Target, a winged helix-turn-helix domain-containing protein from Legionella: MKKKNSPDSLGNPPKNSQGYSNLKPNQRARILKAFKINPRLSTFTLRKMGIVSPAPRIGELREFHEIDTEWTDEADENGVMHHIALYVYYGKKSDLEGN

Starting binder, a nanobody (VHH): EVQLQASGGGLVQAGGSLRLSCAASRSLSSFKLMGWYRQAPGKQRELVASIASRGYIIYPDSVKGRFAISRDNAENTVYLQMNSLKPEDTAVYYCNTFASGGQDFWGQGTQVTVSS

The two are predicted to dock like this:
């Protein structure tokens, strides 16, 4: 069998594996891990984590997770205020108590 | 405007217990999240425990099994029971609540000091 990955001694990613670190399941797992440390994650925070398109990833997570969208003001690196999404985590739908 | 009054801090020996209280000036039902954070000198503020309005609770691994967050809606109060305290738990503890519209409220801190 051929090797599945070419060695990359220079740190460059192989072209055929582009976006492996950006695969949607990996991005969703990173978001869920981050929610275990902070139940509120802004769009800026998610982008700093390498989640290029936070809204679609949150939308996919909402299938099994309770996540609200709120709006907040957050300064960028230059001190400019932006009105951006803040995602609030309430847990897995299967873990929430029925009422 | 929400006022949060944290109390219950103090000096305790390692292995001991403390209970922190956070009295809110408004019904707890008006908040989406309620929780406790702590900050030791030279460190970033970190989550200690969070309870969502729908009952979901988060504990970081560093306190899981030792700390318990709870609430009393009749008293508008959020509690943090801290057991098996370690010197590493020494910090200022802050009560926090979060409401719709991105409204984030913080109480004044209460000092917890755990001696070895």
């Amino acid at each position: 069998m051929k090797k599945k990955n070419s060695p990359d001694s220079l740190g460059n990613p192989p072209k055929n594996s582009q976006g492996y670190s950006n695969l949607k399941p990996n991005q969703r797992a990173r978001i869920l891990k981050a929610f275990k440390i902070n139940p509120r994650l802004s769009t800026f925070t998610l982008r700093k984590m390498g989640i290029v398109s936070p809204a679609p990833r949150i939308g996919e997570l909402r299938e099994f997770h309770e996540i609200d969208t709120e709006w907040t003001d957050e300064a960028d690196e230059n001190g400019v205020m932006h009105h951006i999404a803040l995602y609030v985590y309430y847990g897995k739908k299967s873990d929430l108590e029925g009422n | 405007e929400v006022q949060l009054q944290a109390s219950g801090g103090g000096l305790v020996q390692a292995g001991g217990s403390l209970r922190l209280s956070c009295a809110a000036s408004r019904s707890l039902s008006s908040f989406k999240l309620m929780g406790w954070y702590r900050q030791a000198p030279g460190k970033q503020r970190e989550l200690v425990a969070s309870i969502a309005s729908r009952g979901y609770i988060i504990y970081p691994d560093s306190v899981k099994g030792r700390f318990a967050i709870s609430r009393d809606n009749a008293e508008n109060t959020v509690y943090l029971q801290m057991n098996s305290l370690k010197p590493e738990d020494t910090a200022v503890y802050y009560c926090n609540t979060f409401a719709s519209g991105g409204q984030d409220f913080w109480g004044q801190g209460t000092q917890v000091t755990v001696s070895s």

The site on the target spanned a helix around Lys36, the adjoining Pro39, and strands carrying Arg40, Glu66, Asp68, Glu70, Leu86, Val88 and Tyr90. The binder's CDR2 lay against Tyr90, while its CDR3 and framework met Arg40. Numbering is sequential along each chain, not an antibody scheme.

All structures and binding outcomes here came from a prediction model, and none were measured. Each mutant was built on the best design so far, called the reference.

## Mutant 1: F98Y

The model suggested that F98Y, in CDR3, hindered recognition of the target. Phe98 had rested against the target's Arg40, Glu70, Leu86 and Val88. Tyrosine hydrogen-bonded to the target's Tyr90 but left Arg40 and Leu86, and the binder's Arg54 lost its salt bridge to Glu66. In this setting, the new bond apparently did not cover those losses.

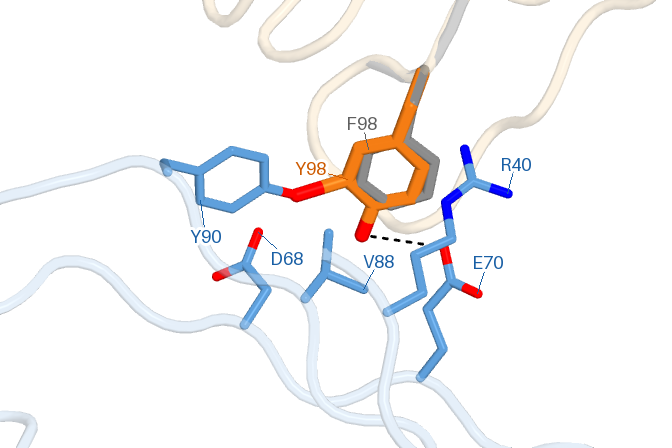
F98Y (old side chain gray, new orange) with target Arg40, Glu70 and Tyr90 (blue), the old binder overlaid on the new pose. Here and below, any dashes link polar atoms that lie close in one sampled model; the text follows the consensus of the predictions, so the two can differ.

## Mutant 2: F98I

With F98I, predicted binding went down. The model could not place this mutant reliably, leaving no contacts to compare. Branched isoleucine may have been a poor substitute for a flat ring.

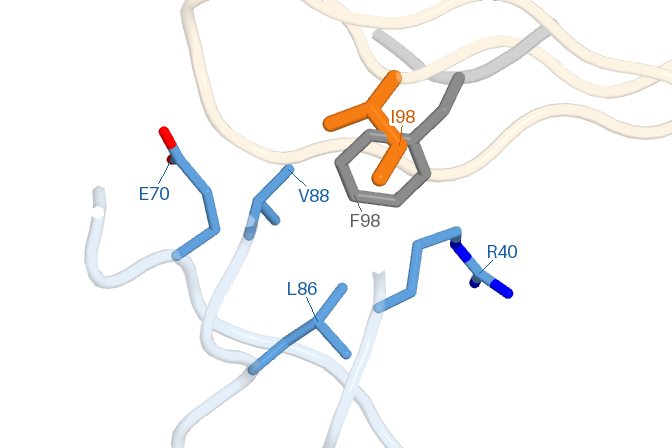
F98I with target Arg40, Glu70, Leu86 and Val88.

## Mutant 3: G101V

The binder with G101V, in CDR3, was a comparable predicted hit to the reference, which stayed. Glycine's backbone hydrogen bond to the target's Glu70 gave way to valine packing against Glu70, Thr72 and Leu86, seemingly an even trade.

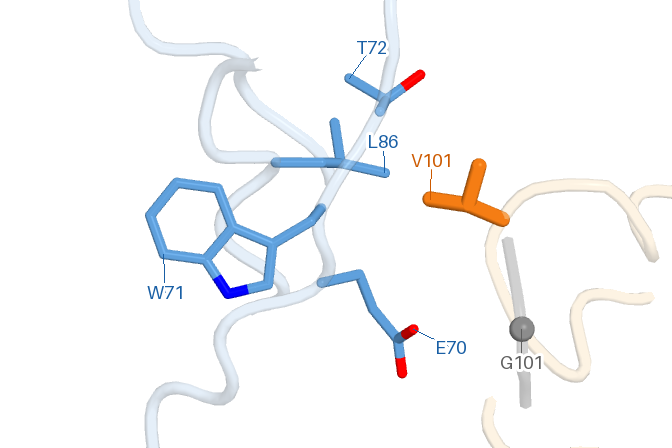
G101V with target Glu70, Thr72 and Leu86, the old binder overlaid on the new pose.

## Mutant 4: Y56F and F98L

For Y56F with F98L, the computed result was a loss in binding. In CDR2, Phe56 kept tyrosine's contacts with the target's Tyr89, Tyr90 and Gly91, whereas Leu98 no longer reached Glu70. That pointed toward position 98, though the swaps were not separated here.

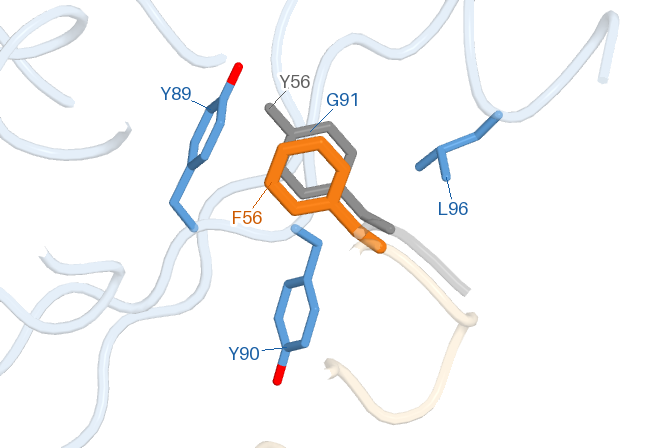
Y56F with target Tyr89, Tyr90 and Gly91.

## Mutant 5: A52S and S53H

The model suggested that A52S and S53H, both in CDR2, enhanced recognition. Ser52 stayed against the target's Tyr90 as alanine had, and His53 packed on that ring where serine had only grazed it. The binder's Leu33 also reached Tyr90, and its Gly55 gained a backbone hydrogen bond with the target's Glu97.

Enclosing the aromatic ring more fully probably helped, but neither swap could be credited alone. This pair became the reference.

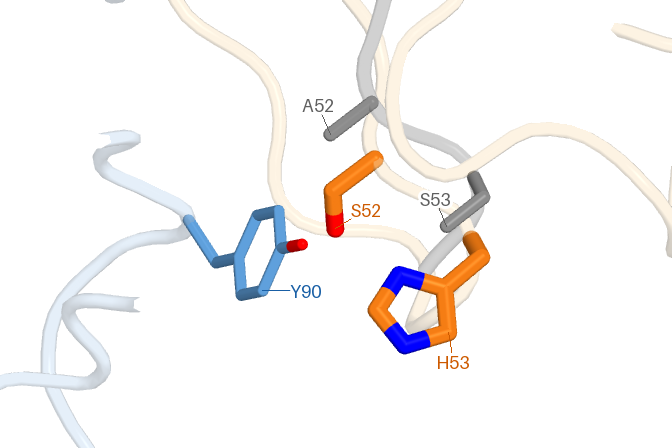
A52S and S53H with target Tyr90.

## Mutant 6: S52D

Predicted binding fell sharply with S52D, and no dependable pose emerged. Alanine and serine had both fitted against the target's Tyr90, so the likely problem was burying a larger, charged group there.

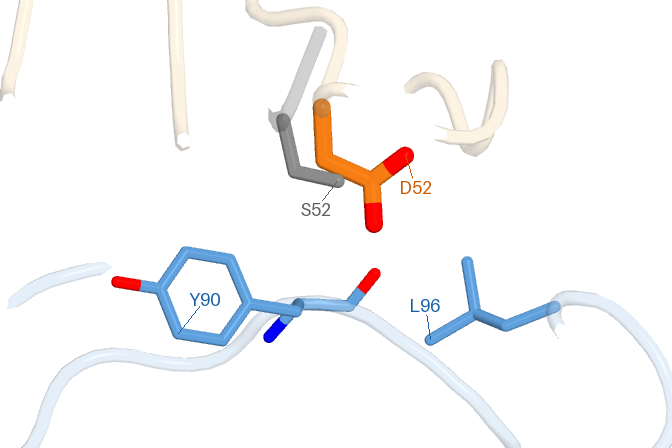
S52D with target Tyr90 and Leu96.

## Mutant 7: I57L and Y59W

Swapping in I57L and Y59W, in CDR2, gave a weaker predicted hit. Both original residues had only skimmed the target. Leu57 gained a backbone hydrogen bond to the target's Asp95 and packed against Glu97, while Trp59 remained peripheral. However, the binder's Tyr37 lost its bond to Arg40 and its Phe98 left Glu70, so gains at the edge may have disturbed the center.

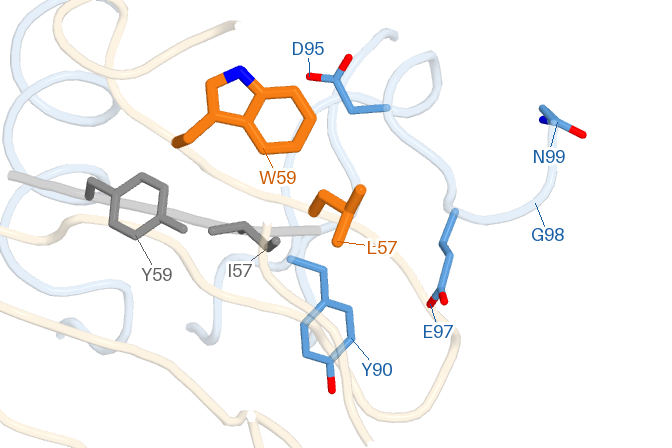
I57L and Y59W with target Asp95, Glu97 and Asn99.

## Mutant 8: N96L

For N96L, in CDR3, modelled binding showed a loss. Asparagine had hydrogen-bonded to the target's Arg40, which leucine's side chain cannot do, and Leu96 found no lasting partner. The pose shifted, giving the binder's Ser52 and His53 hydrogen bonds but separating its Lys32 from the target's Glu70 and its Tyr37 from Arg40. A greasy side chain probably made a poor neighbor for that arginine.

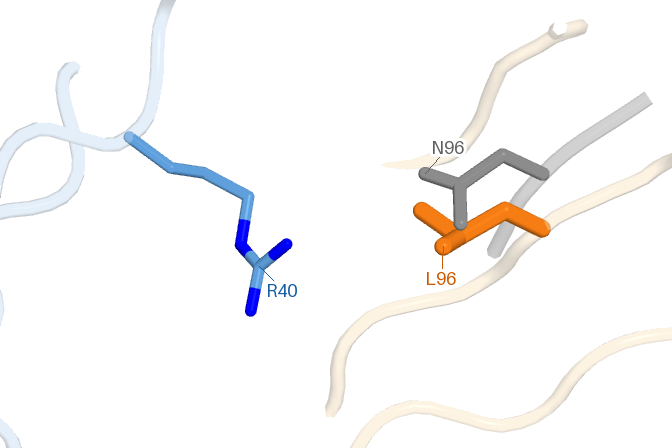
N96L with target Arg40.

## Mutant 9: G55S and N96K

The model suggested that G55S, in CDR2, together with N96K hindered recognition. Ser55 lost glycine's backbone bond to the target's Glu97, and Lys96 replaced a hydrogen bond to the target's Arg40 with a nearby positive charge. The pose shifted much as in mutant 8. Repulsion was a plausible cause, though not an isolated one.

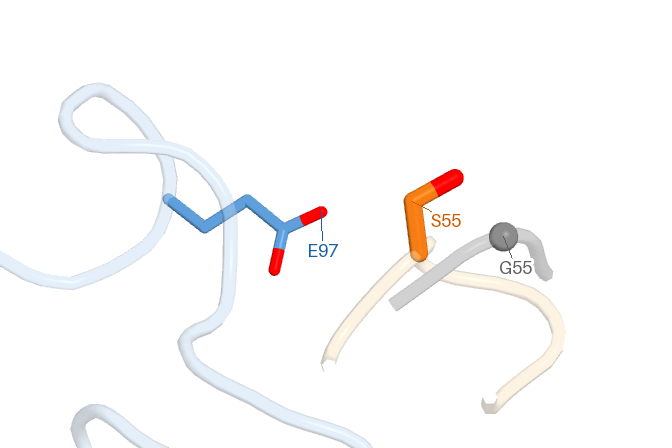
G55S with target Glu97.

## Mutant 10: G55Q

With G55Q, predicted binding stayed put, and the reference was kept. Gln55 also gave up the bond to the target's Glu97, and the pose shifted, with the binder's Ser52 bonding to the Tyr90 backbone and its His53 to Glu66. Glycine therefore looked dispensable, which cast more suspicion on N96K in mutant 9.

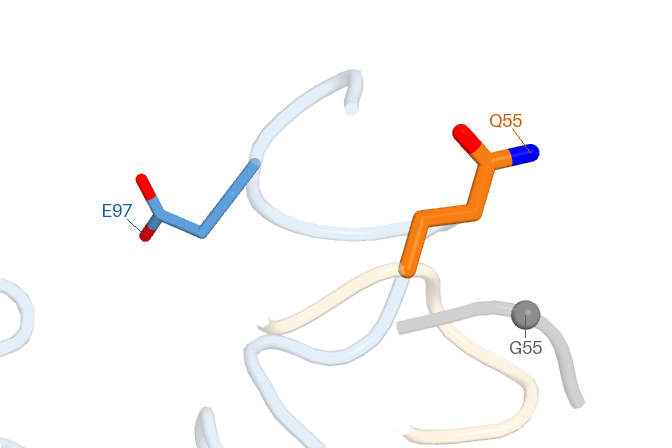
G55Q with target Glu97.

## Mutant 11: H53R and Y56I

The binder with H53R and Y56I was a weaker predicted hit. Arg53 made no persistent contact where histidine had leaned on the target's Tyr90. Ile56 touched the target's Glu66, Tyr90, Gly91 and Leu96, where tyrosine had met Tyr90 and Asp95, and the binder's Leu33 left Arg40. Losing histidine's packing may have mattered, but the swaps could not be disentangled.

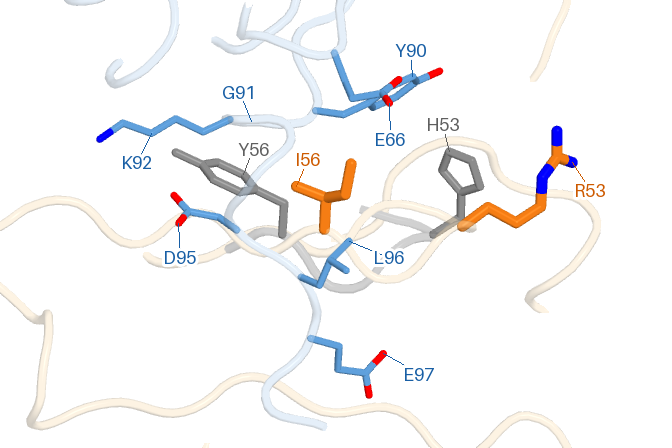
H53R and Y56I with target Glu66, Tyr90, Gly91, Asp95 and Leu96.

## Mutant 12: Y56G

For Y56G, the computed result was a gain in binding. Tyrosine's packing against the target's Tyr90 and Asp95 disappeared, and glycine merely brushed the surface. The binder's Gly55 lost its bond to Glu97, but its Ser52 gained one to the Tyr90 backbone.

Removing the side chain may have let CDR2 settle better, since glycine allows backbone angles that other residues resist. Y56G joined A52S and S53H in the reference.

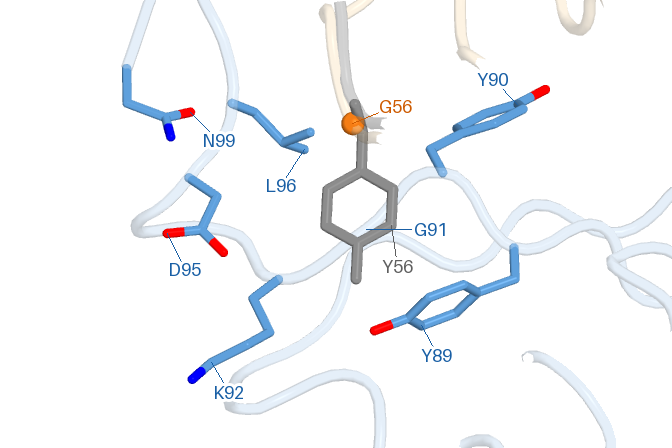
Y56G with target Tyr90, Asp95 and Leu96.

## Mutant 13: F98L

The model suggested that F98L, now on its own, hindered recognition. Leucine kept the target's Arg40 and Val88 but lost phenylalanine's contacts with Glu70 and Leu86. The binder's Leu33 also left Tyr90, and its Ser52 lost the bond there. An aliphatic side chain again seemed unable to span this patch.

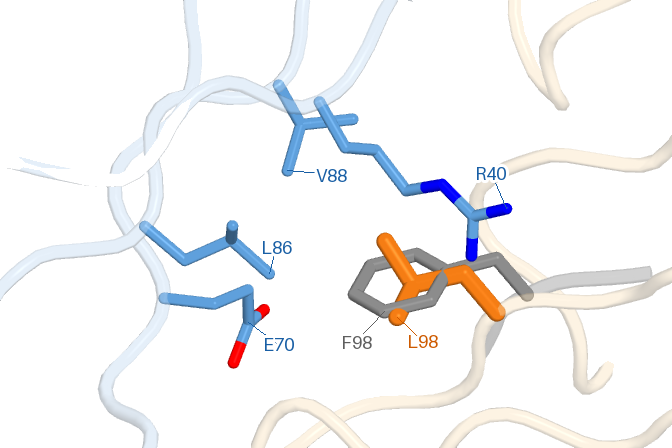
F98L with target Arg40, Glu70, Leu86 and Val88.

## Mutant 14: K32I and F98K

With K32I, in CDR1, and F98K, predicted binding dropped steeply, and the model found no convincing placement. The binder's Lys32, initially salt-bridged to the target's Asp68 and Glu70, had by now only packed against Tyr90. Lys98 would have removed the ring and put a positive charge near the target's Arg40, but either swap could have contributed.

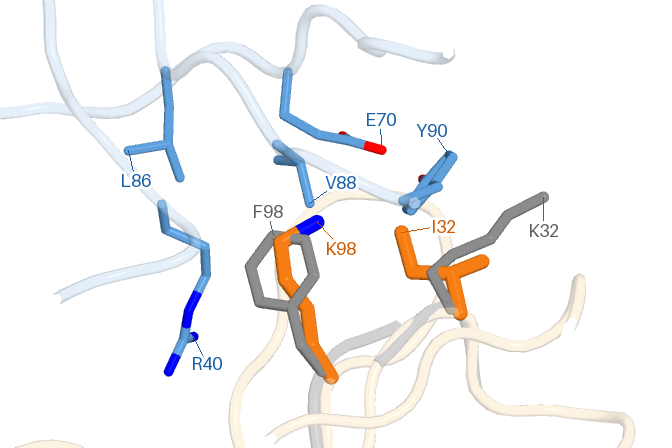
K32I and F98K, overlaid on the earlier design's pose, with target Arg40, Glu70, Val88 and Tyr90.

## Mutant 15: K32W and N96D

Combining K32W and N96D gave a much weaker predicted hit. Trp32 kept lysine's contact with the target's Tyr90 and added Glu70, while Asp96 turned the hydrogen bond to Arg40 into a salt bridge. Apart from the binder's Phe98 leaving Glu70, the contacts looked favorable and did not explain so large a drop. Both swaps did make the binder less positive near an acidic strand, which may have hurt.

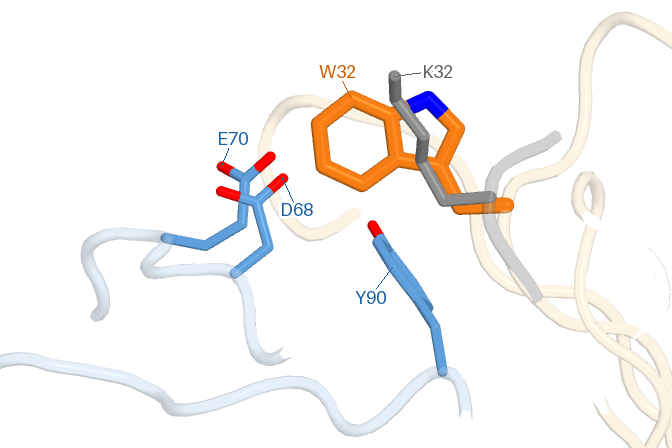
K32W with target Asp68, Glu70 and Tyr90.

## Mutant 16: F98Y

For F98Y on the current reference, modelled binding showed a gain. Tyrosine left the target's Leu86 but kept Arg40, Glu70 and Val88, and this time hydrogen-bonded to Glu70. The binder's Arg54 gained packing against Tyr90, although its Tyr37 and Asn96 lost their bonds to Arg40.

The same swap had fared worse in mutant 1, so the altered CDR2 presumably changed how the ring could sit. F98Y was carried forward.

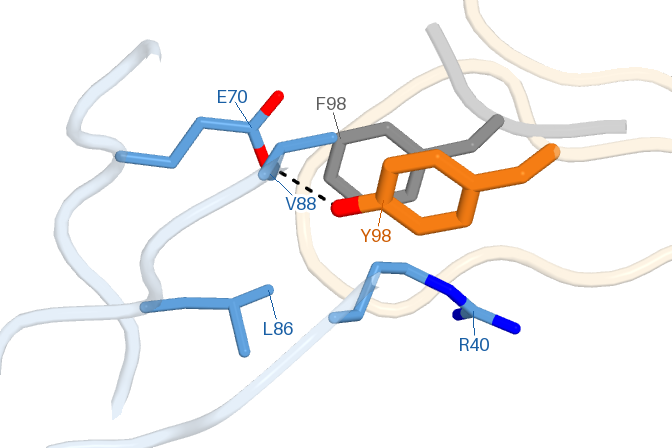
F98Y with target Arg40, Glu70, Leu86 and Val88.

## The resulting design

Mutant 16 was the best overall, carrying A52S, S53H, Y56G and F98Y. Its predicted binding was far better than that of the start, with moderate confidence in the interface.

Final sequence: EVQLQASGGGLVQAGGSLRLSCAASRSLSSFKLMGWYRQAPGKQRELVASISHRGGIIYPDSVKGRFAISRDNAENTVYLQMNSLKPEDTAVYYCNTYASGGQDFWGQGTQVTVSS

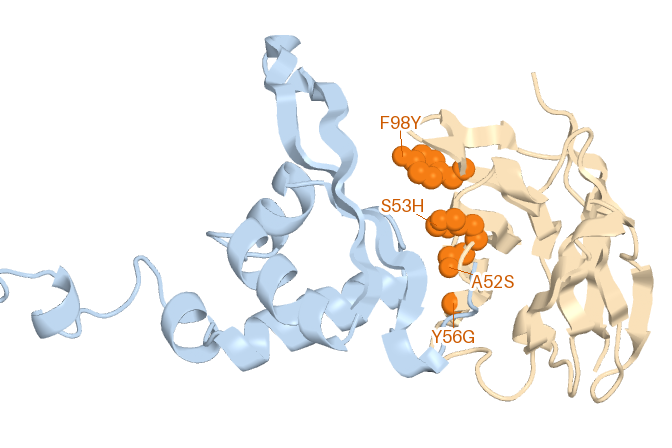
The final complex, target in pale blue and binder in pale orange, with side chains that differ from the start as orange spheres.

The predictions favored a binder that surrounded the target's Tyr90, using Lys32 and Leu33 in CDR1 and Ser52, His53 and Arg54 in CDR2. They preferred a small, uncharged residue at binder position 52 and glycine at 56. Position 98 needed an aromatic ring across the target's Arg40, Glu70 and Val88, with tyrosine preferred only after CDR2 had changed. Salt bridges framed this core, joining the binder's Arg54, Asp61, Arg71 and Asp104 to the target's Glu66, Lys36, Glu97 and Arg40, respectively.

The predictions argued against aspartate at binder position 52, non-aromatic residues at 98 and leucine at 96. Replacing the binder's Lys32 or putting a charge at 96 also looked risky, though those swaps were only tried in pairs. Glutamine at 55 and valine at 101 were tolerated but brought no predicted benefit.